A binder of bovine NTF2-related export protein 1 must meet several kinds of chemistry at one site. A helix places acidic side chains beside methionine and phenylalanine, while the adjoining strands and loops mix aromatic rings with amides. Covering nonpolar surface is generally favorable, but polar groups buried along with it need partners to replace the water they lose.

The target sequence is: ASVDFKTYVGQACRAAEEFVNVYYSTMDKRRRLLSRLYMGTATLVWNGNAVSGQESLSEFFEMLPSSEFQINVVDCQPVHDEATPSQTTVLVVICGTVKFEGNKQRDFNQNFILTAQASPSNTVWKIASDCFRFQDWAC

The starting binder, a nanobody of 117 residues, is: QLQLVESGGGLVQAGGSLRLSCTASGSVGMMGWFRQGPGKEREFVASIDLSIDEIYYVDSVKGRFTISRDNAKNTLYLQMNSLKSEDTAVYYCAALSKGTSPLRRHWGKGTRVTVSS

A model of the two together, with the target as the first chain:
């Protein structure tokens, strides 16, 4: 059954905010499970370097130490239907700070395109595209 | 296939130093060190993201261990100073190949470090 637009927007944004909380908790506390939050064909650009696919993402994240993320701002909006016809997607923009173990605290920006995937019992959100960048001066 | 060869492990008294080496047979995007102590799971020690020269250390070794590298020799070093008994472990070099998909972590066979008191 279809859901009216205003209700769907509210549900998507609430889901995105909940997703963000789960994402960073997983990144900090359960790193080995992080790749499960990505689509199988998802892509990440990490400080300009591309990583493609769930397996590669898992291998990449395992090379990073433990982290403590603090999220300062989350903005989200459903992507316009004309841009992603036949699929509900949400743009999520995140600003915050991260301290990777053994390093100084750094500012970062991260963006997700989340996609809704149908399942028998509920909607499952996954990351399709991810861009991460330390905000400190970078070459 | 990418191969990693470690060396430099051994027996050392607490307070002493060792330097581990890891030479990669091919192009790498990240390299690092993990260790596995008796009865423990393998844990992260240090790594370097070679594309942005970003170095990471686990807190327990910060200030005592230093990563460095020799790009001409494709070799990563781990200088371990002020060694403690809890540093006793088999140390494994790990690396991600550059420009391959899917990425896989490649592991060396490990080099044993024993710190006696």
């Amino acid at each position: 059954a279809s859901v009216d637009f205003k209700t769907y927007v509210g549900q998507a944004c609430r889901a995105a905010e909940e997703f963000v909380n789960v994402y960073y908790s997983t990144m900090d506390k359960r790193r080995r499970l992080l790749s499960r939050l990505y689509m199988g064909t998802a892509t990440l650009v990490w400080n300009g370097n591309a990583v493609s696919g769930q397996e590669s993402l898992s291998e990449f994240f395992e090379m990073l130490p433990s982290s403590e993320f603090q999220i300062n701002v989350v903005d989200c909006q459903p992507v316009h239907d004309e841009a992603t016809p036949s699929q509900t997607t949400v743009l999520v923009v995140i600003c915050g700070t991260v301290k990777f173990e053994g390093n100084k605290q750094r500012d970062f920006n991260q963006n997700f395109i989340l996609t809704a995937q149908a399942s028998p019992s509920n909607t499952v959100w996954k990351i399709a595209s991810d861009c991460f960048r330390f905000q400190d001066w970078a070459c | 296939q990418l191969q990693l060869v470690e060396s430099g492990g051994g027996l050392v008294q607490a307070g002493g130093s060792l330097r581990l080496s890891c030479t990669a047979s091919g192009s790498v995007g990240m390299m690092g060190w993990f260790r596995q102590g008796p009865g423990k799971e393998r844990e992260f020690v240090a790594s370097i993201d070679l594309s942005i020269d970003e170095i990471y250390y686990v807190d327990s070794v910060k200030g005592r261990f230093t990563i460095s590298r020799d790009n001409a020799k494709n070799t990563l070093y781990l200088q371990m100073n002020s060694l403690k008994s809890e540093d006793t472990a088999v140390y494994y070099c790990a690396a991600l190949s550059k420009g391959t998909s899917p990425l896989r972590r490649h592991w060396g066979k490990g080099t044993r470090v024993t710190v006696s008191s």

Residues are numbered sequentially along each chain, without an antibody numbering scheme. All structures and outcomes here are computed, and none rests on a measured affinity. Each mutant is built on the best design so far, the current lead, and its edits are carried forward only if it improves on that lead.

## Mutant 1: I55R, Y56R

As a variant of the starting design, I55R/Y56R is predicted to be a far weaker binder. Binder Tyr56 originally rests against target Leu64, Pro65 and Phe100, while the backbone of Ile55 hydrogen-bonds to target Asn103. The mutant cannot be placed reliably. A charge plausibly suits that nonpolar patch poorly, although either arginine could be responsible.

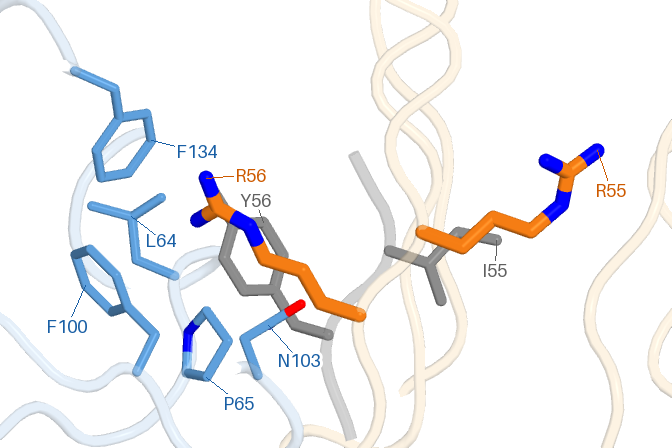
Y56R and I55R, with old side chains in gray and new in orange, beside target Leu64, Pro65, Phe100 and Asn103 in blue. Each close-up shows one of several predicted models, with close polar atoms joined by dashes; the text follows the consensus of the predictions, so the two can differ.

## Mutant 2: V28T, E54I, S101G, P102T

The predicted change in binding for V28T/E54I/S101G/P102T is negligible. Binder position 54 trades a salt bridge with target Arg106 for packing against Arg106 and Phe134, while position 102 leaves target Glu55. Neither Thr28 nor Gly101 holds a steady contact. Gains and losses apparently balance.

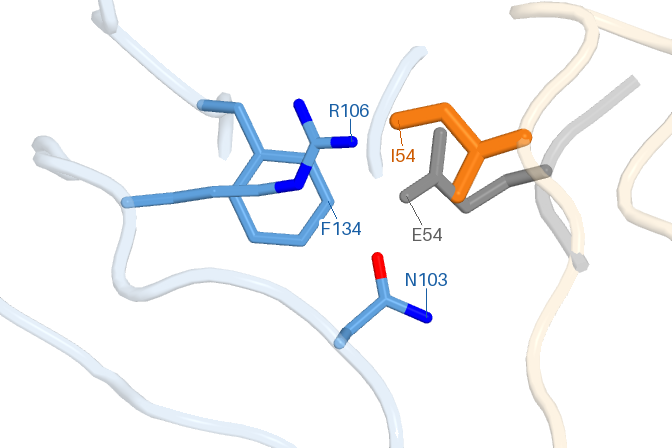
E54I beside target Asn103, Arg106 and Phe134.

## Mutant 3: D49E, E54T, K98N, P102T

Variant D49E/E54T/K98N/P102T behaves in the model as an improved binder and becomes the current lead. Where binder Asp49 only grazes target Trp46, Glu49, one methylene longer, hydrogen-bonds to Trp46 and Asn47. Binder Thr102 bonds to target Ser56 and the Ser52 backbone. These gains may outweigh the salt bridge lost at position 54, though no edit is isolated. Asn98 has no steady target contact.

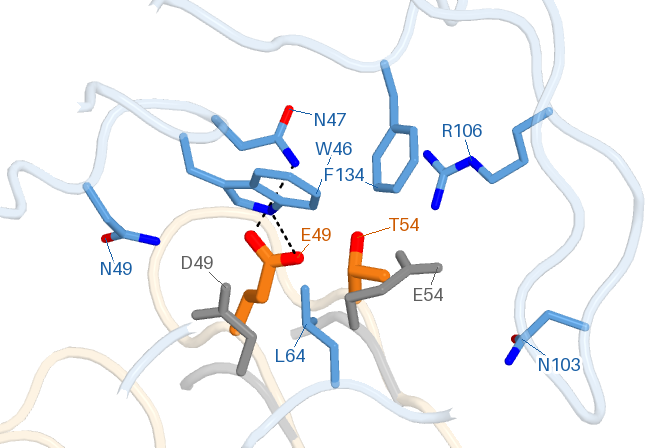
D49E and E54T beside target Trp46, Asn47, Arg106 and Phe134.

## Mutant 4: A94Y, R104Q

The A94Y/R104Q form is predicted to grip the target far less tightly. In the lead, Ala94 lies against target Met63, and Arg104 forms salt bridges with target Glu55 and Glu59. No dependable complex emerges for the mutant. Tyrosine may crowd the methionine, and neutral glutamine cannot replace the ion pairs.

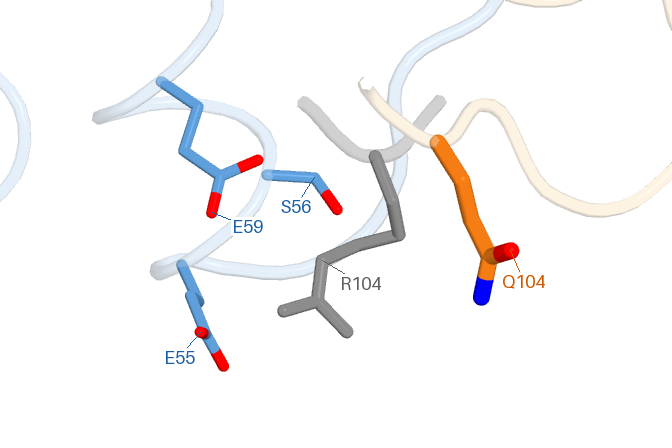
R104Q beside target Glu55, Ser56 and Glu59.

## Mutant 5: I55T, S97A

One would expect I55T/S97A, compared with the current lead, to bind more weakly. Binder Thr55 makes a backbone hydrogen bond to target Asn103, which isoleucine only brushes, and position 97 has no steady contact in either form. Other contacts are gained too, leaving the decline unexplained.

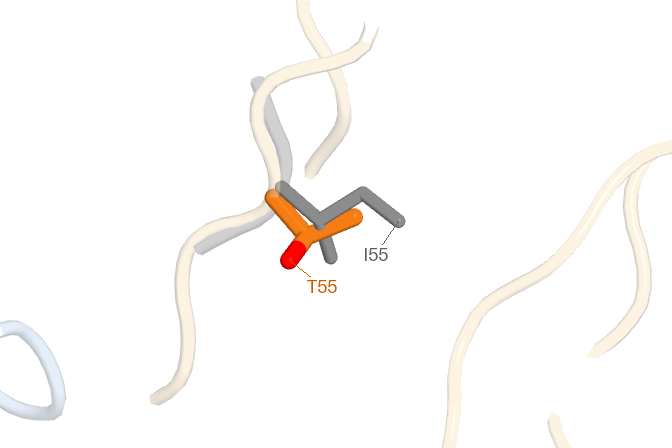
I55T, with no target residue near enough to draw.

## Mutant 6: M30F, S101G

With M30F/S101G, predicted binding improves slightly, and both edits are kept. Binder Phe30 meets target Phe60 and Met63, as methionine does before it, while Gly101 just reaches target Ala50. A rigid ring may fit the nonpolar helix face better, or glycine may ease the loop, where Leu103 now contacts target Asn49.

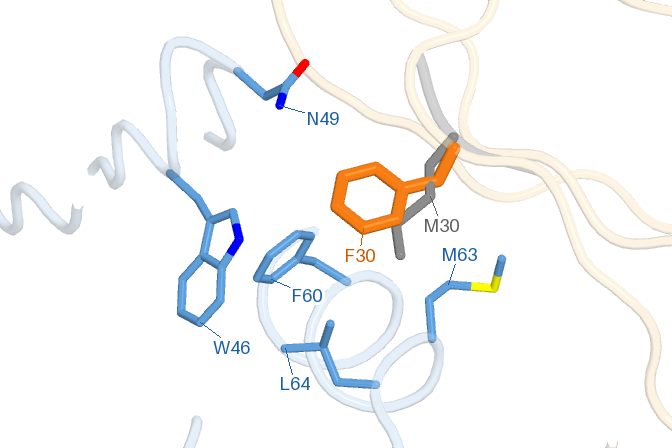
M30F beside target Trp46, Phe60, Met63 and Leu64.

## Mutant 7: G29A, I55T

As a variant of the current lead, G29A/I55T is predicted to be a slightly stronger binder, and it takes over. Binder position 29 still skims target Asn49, and position 55 keeps its backbone bond to target Asn103, so the contacts offer no explanation. I55T also appears in the unfavorable fifth mutant, suggesting that partner edits or background matter.

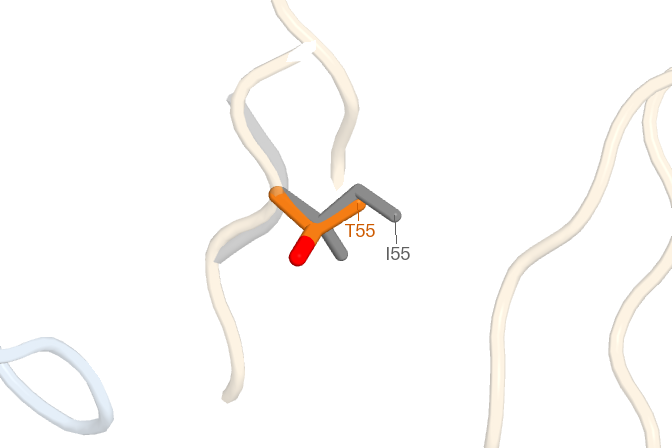
I55T, with no target residue within drawing range.

## Mutant 8: T54V, T102S

For T54V/T102S, computed binding is essentially unchanged. Binder Val54 replaces a hydrogen bond to target Arg106 with packing. Ser102 loses its packing against target Ser52 but keeps the bond to that residue's backbone, suggesting that threonine's methyl group is dispensable here.

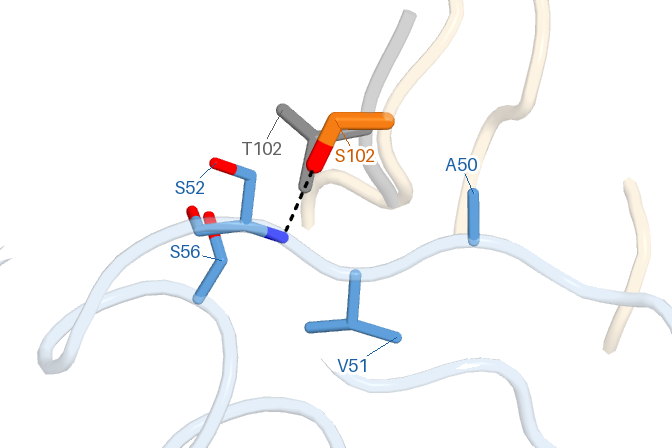
T102S beside target Ala50, Val51, Ser52 and Ser56.

## Mutant 9: E49I, Y56F

Variant E49I/Y56F is modelled as a severely compromised binder. Binder Ile49 touches target Trp46 but cannot reproduce glutamate's hydrogen bonds to Trp46 and Asn47. Phe56 retains target Pro65 and Phe100 while exchanging Leu64 for Asn103, and binder Phe44 and Ser47 both lose target Met63. Removing the carboxylate, the tyrosine hydroxyl or both may be at fault.

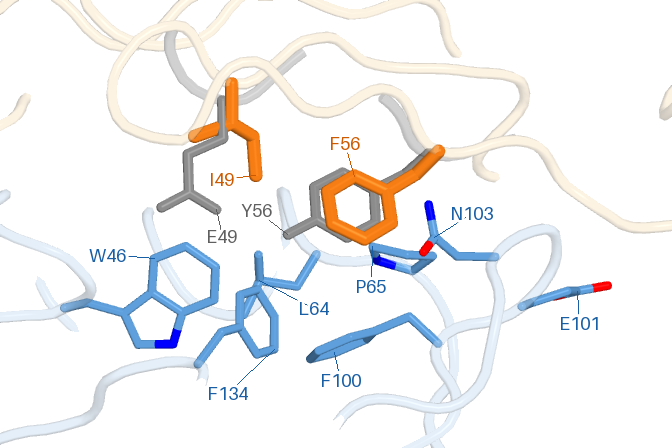
Y56F and E49I beside target Trp46, Leu64, Pro65 and Phe100.

## Mutant 10: S51Y, T102H

The S51Y/T102H form is expected to grip the target much less tightly. Binder Tyr51 reaches target Gly48, and His102 lies against target Ser52 and Ser56 without threonine's hydrogen bond. Neighboring Leu103 loses its backbone pairing with target Ala50, so the larger rings may be displacing the binder from this strand.

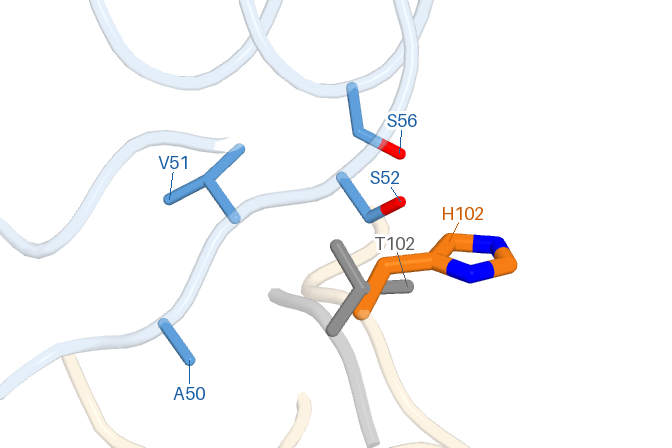
T102H beside target Ala50, Val51, Ser52 and Ser56.

## Mutant 11: F30M, R105Q

One would expect F30M/R105Q to bind more weakly than the current lead. Binder position 30 shifts from target Phe60 to Met63. Gln105 preserves arginine's contacts with target Glu59, but the salt bridge to Glu62 becomes a hydrogen bond. Losing the ring or the charge could explain the decline, even though binder Arg42 now pairs with Glu62.

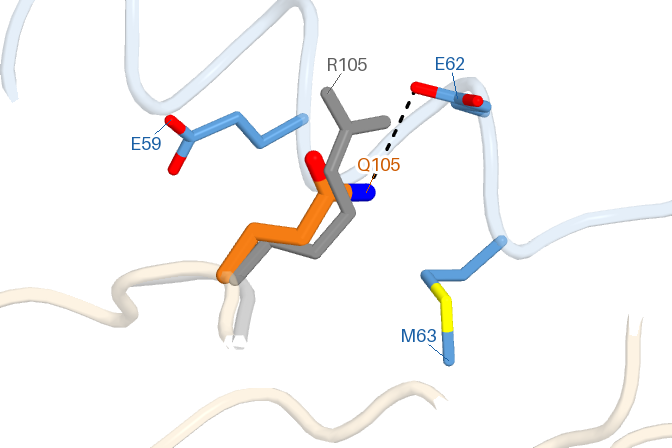
R105Q beside target Glu59, Glu62 and Met63.

## Mutant 12: I52F, T102V

With I52F/T102V, predicted binding weakens sharply. In the lead, Ile52 sits against target Asn47 and Phe134, and Thr102 bonds to the backbone of target Ser52. The mutant's placement is uncertain. Valine has threonine's shape without its hydroxyl, and phenylalanine may be too bulky, so either edit could contribute.

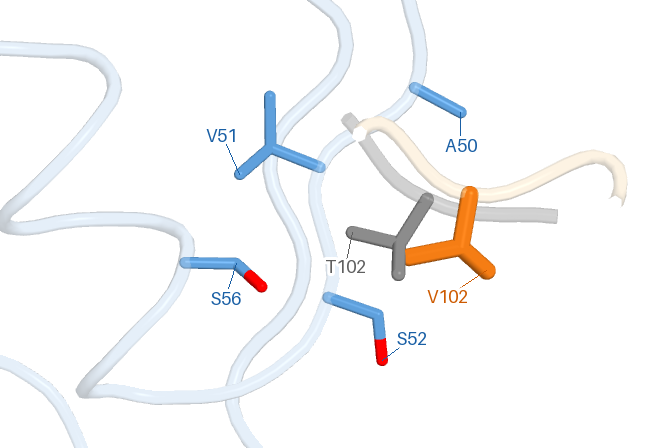
T102V beside target Ala50, Val51, Ser52 and Ser56.

## Mutant 13: F30L, Y56M

Relative to the current lead, F30L/Y56M is predicted to be a much weaker binder. It removes the rings that meet target Phe60 and the target patch of Leu64, Pro65 and Phe100, and yields no trustworthy arrangement. Both replacements are nonpolar, which suggests that hydrophobicity alone is insufficient at one or both positions.

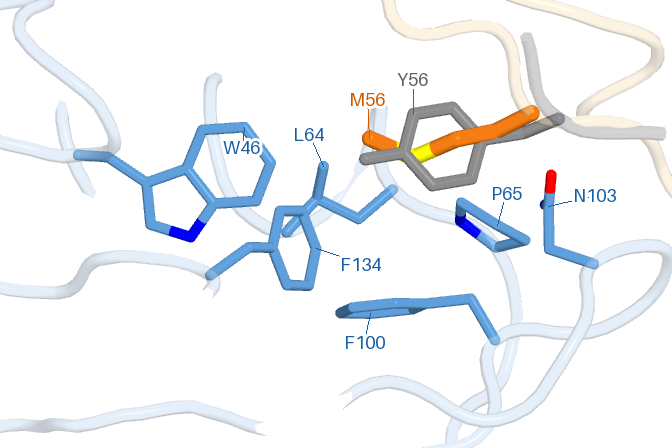
Y56M beside target Leu64, Pro65 and Phe100.

## Mutant 14: T54V, T100G, T102S, R105Q

The computed change for T54V/T100G/T102S/R105Q is a decrease in binding. Binder Val54 and Ser102 repeat their contacts from the neutral eighth mutant, directing suspicion to the other edits. Gln105 again forfeits the salt bridge with target Glu62, a plausible cause, although Gly100 might alter the loop without contacting the target.

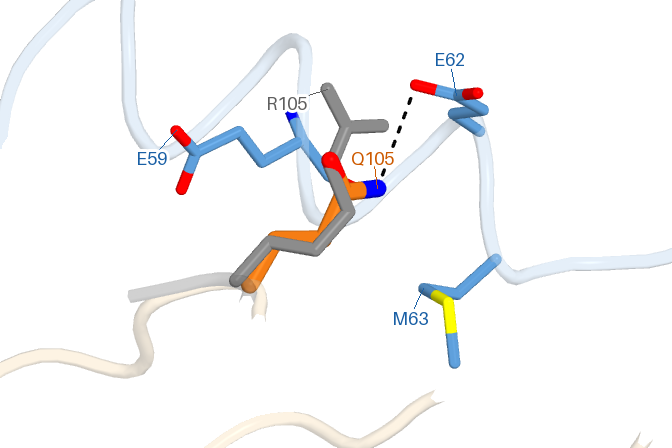
R105Q with target Glu59, Glu62 and Met63.

## Mutant 15: S97A, T100R

Variant S97A/T100R behaves in the model as a slightly improved binder and becomes the current lead. Neither position contacts the target steadily, before or after. Longer-range attraction between arginine and the acidic helix is conceivable, but the contacts do not account for the gain.

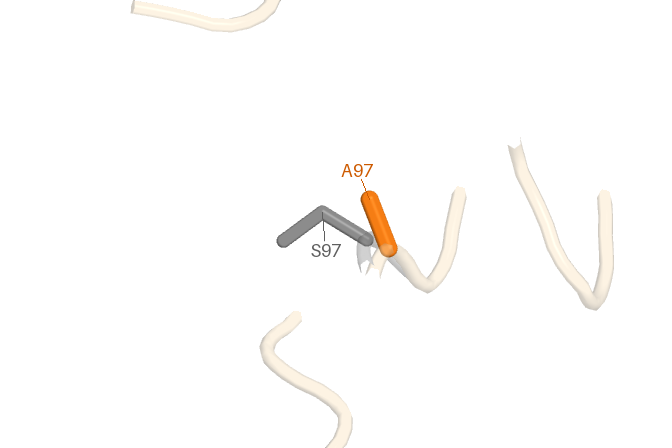
S97A, with no target residue close enough to show.

## Mutant 16: F30I, Y56W

The F30I/Y56W form is predicted to hold the target far less tightly. Binder Ile30 still meets target Phe60 and Met63. Trp56 gains target Asn103 and Phe134 but loses Leu64, and binder Glu49 loses its bond to target Asn47. Shape appears to matter more than the breadth of contact, though the edits cannot be separated.

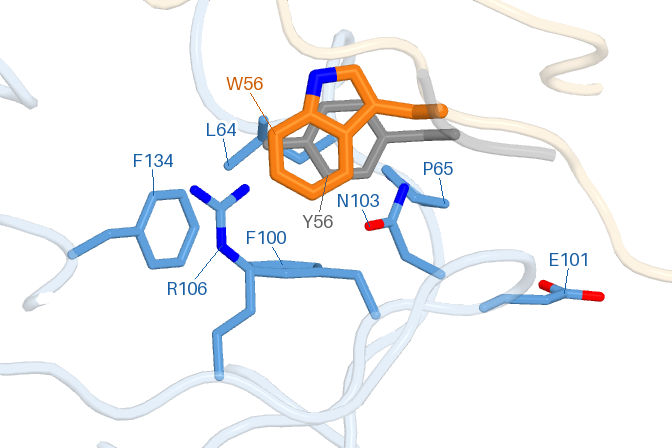
Y56W beside target Leu64, Pro65, Phe100, Asn103 and Phe134.

## Mutant 17: E49S, T54L

One would expect E49S/T54L to bind far more weakly than the current lead. The short binder Ser49 loses the bonds to target Trp46 and Asn47. Leu54 leaves target Arg106 for Pro65, Phe100 and Asn103, hinting at a shifted binder. Because earlier mutants tolerate isoleucine and valine at 54, the loss of Glu49 is the likelier cause.

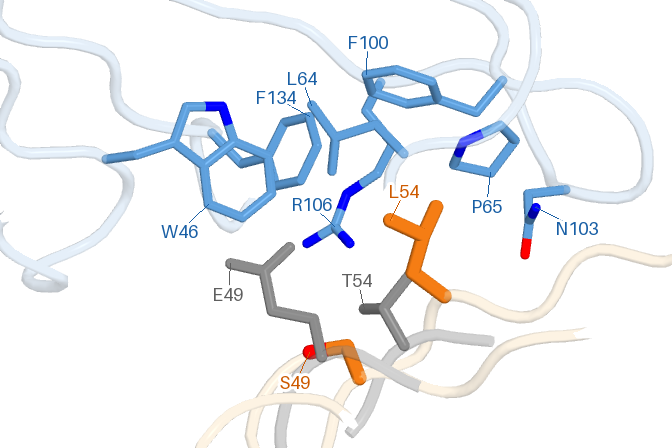
T54L and E49S beside target Trp46, Pro65, Phe100 and Arg106.

## Mutant 18: G32Q, E49N, I52W, R104H

With G32Q/E49N/I52W/R104H, predicted binding weakens greatly. No reliable complex results, so only the lead's contacts offer clues. The edits add bulk near target Met63 and Phe134, remove the carboxylate bonded to target Trp46 and Asn47, and replace the arginine serving target Glu55 and Glu59 with mostly neutral histidine. Any of these could be damaging.

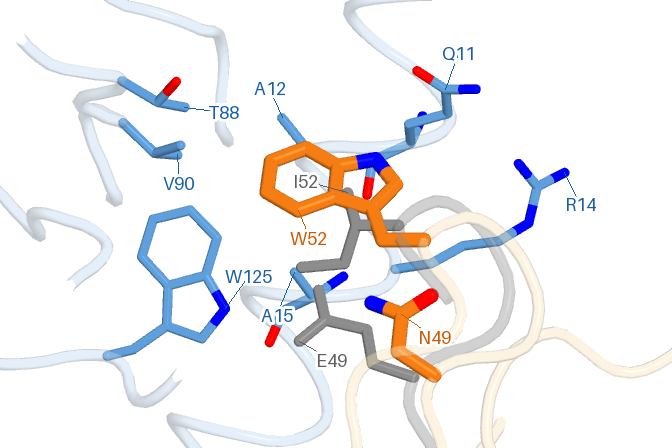
I52W and E49N, with the old binder laid onto the new pose, near target Gln11, Arg14, Val90 and Trp125.

## The resulting design

The best design overall is mutant 15, which is predicted to bind far better than the starting nanobody. It carries G29A, M30F, D49E, E54T, I55T, S97A, K98N, T100R, S101G and P102T.

Its sequence is: QLQLVESGGGLVQAGGSLRLSCTASGSVAFMGWFRQGPGKEREFVASIELSIDTTYYVDSVKGRFTISRDNAKNTLYLQMNSLKSEDTAVYYCAALANGRGTLRRHWGKGTRVTVSS

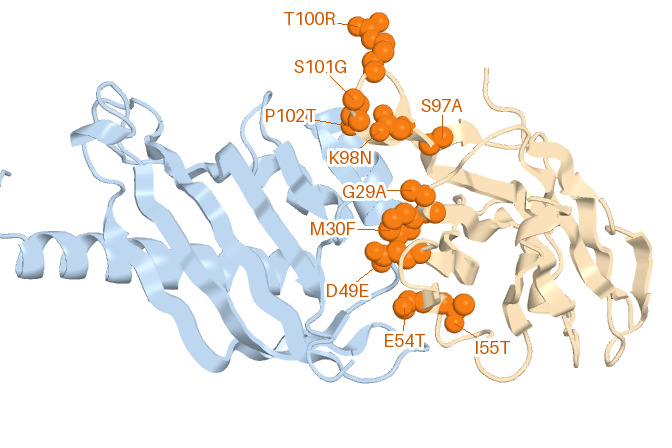
The final complex, with the target in pale blue, the binder in pale orange and side chains that differ from the start as orange spheres.

## What the target asks of a binder

Every mutant combines edits, so preferences at single positions remain inferences. The predictions favor a nonpolar center, with binder Phe30 on target Phe60 and Met63, and binder Tyr56 on target Leu64, Pro65 and Phe100. Binder Phe34, Phe44, Ala94 and Leu96 complete the packing around Met63.

Around that center, they favor glutamate at binder position 49 to reach target Trp46 and Asn47, a small hydroxyl side chain at 102 for the backbone of target Ser52, and arginines at 104 and 105 facing target Glu55, Glu59 and Glu62. Position 54 is more permissive, accepting threonine or valine. The predictions argue against replacing Tyr56, even with another aromatic residue, removing the ring at 30, stripping the polar anchors of their charge or hydroxyl, and introducing large rings at binder positions 51, 52, 94 or 102.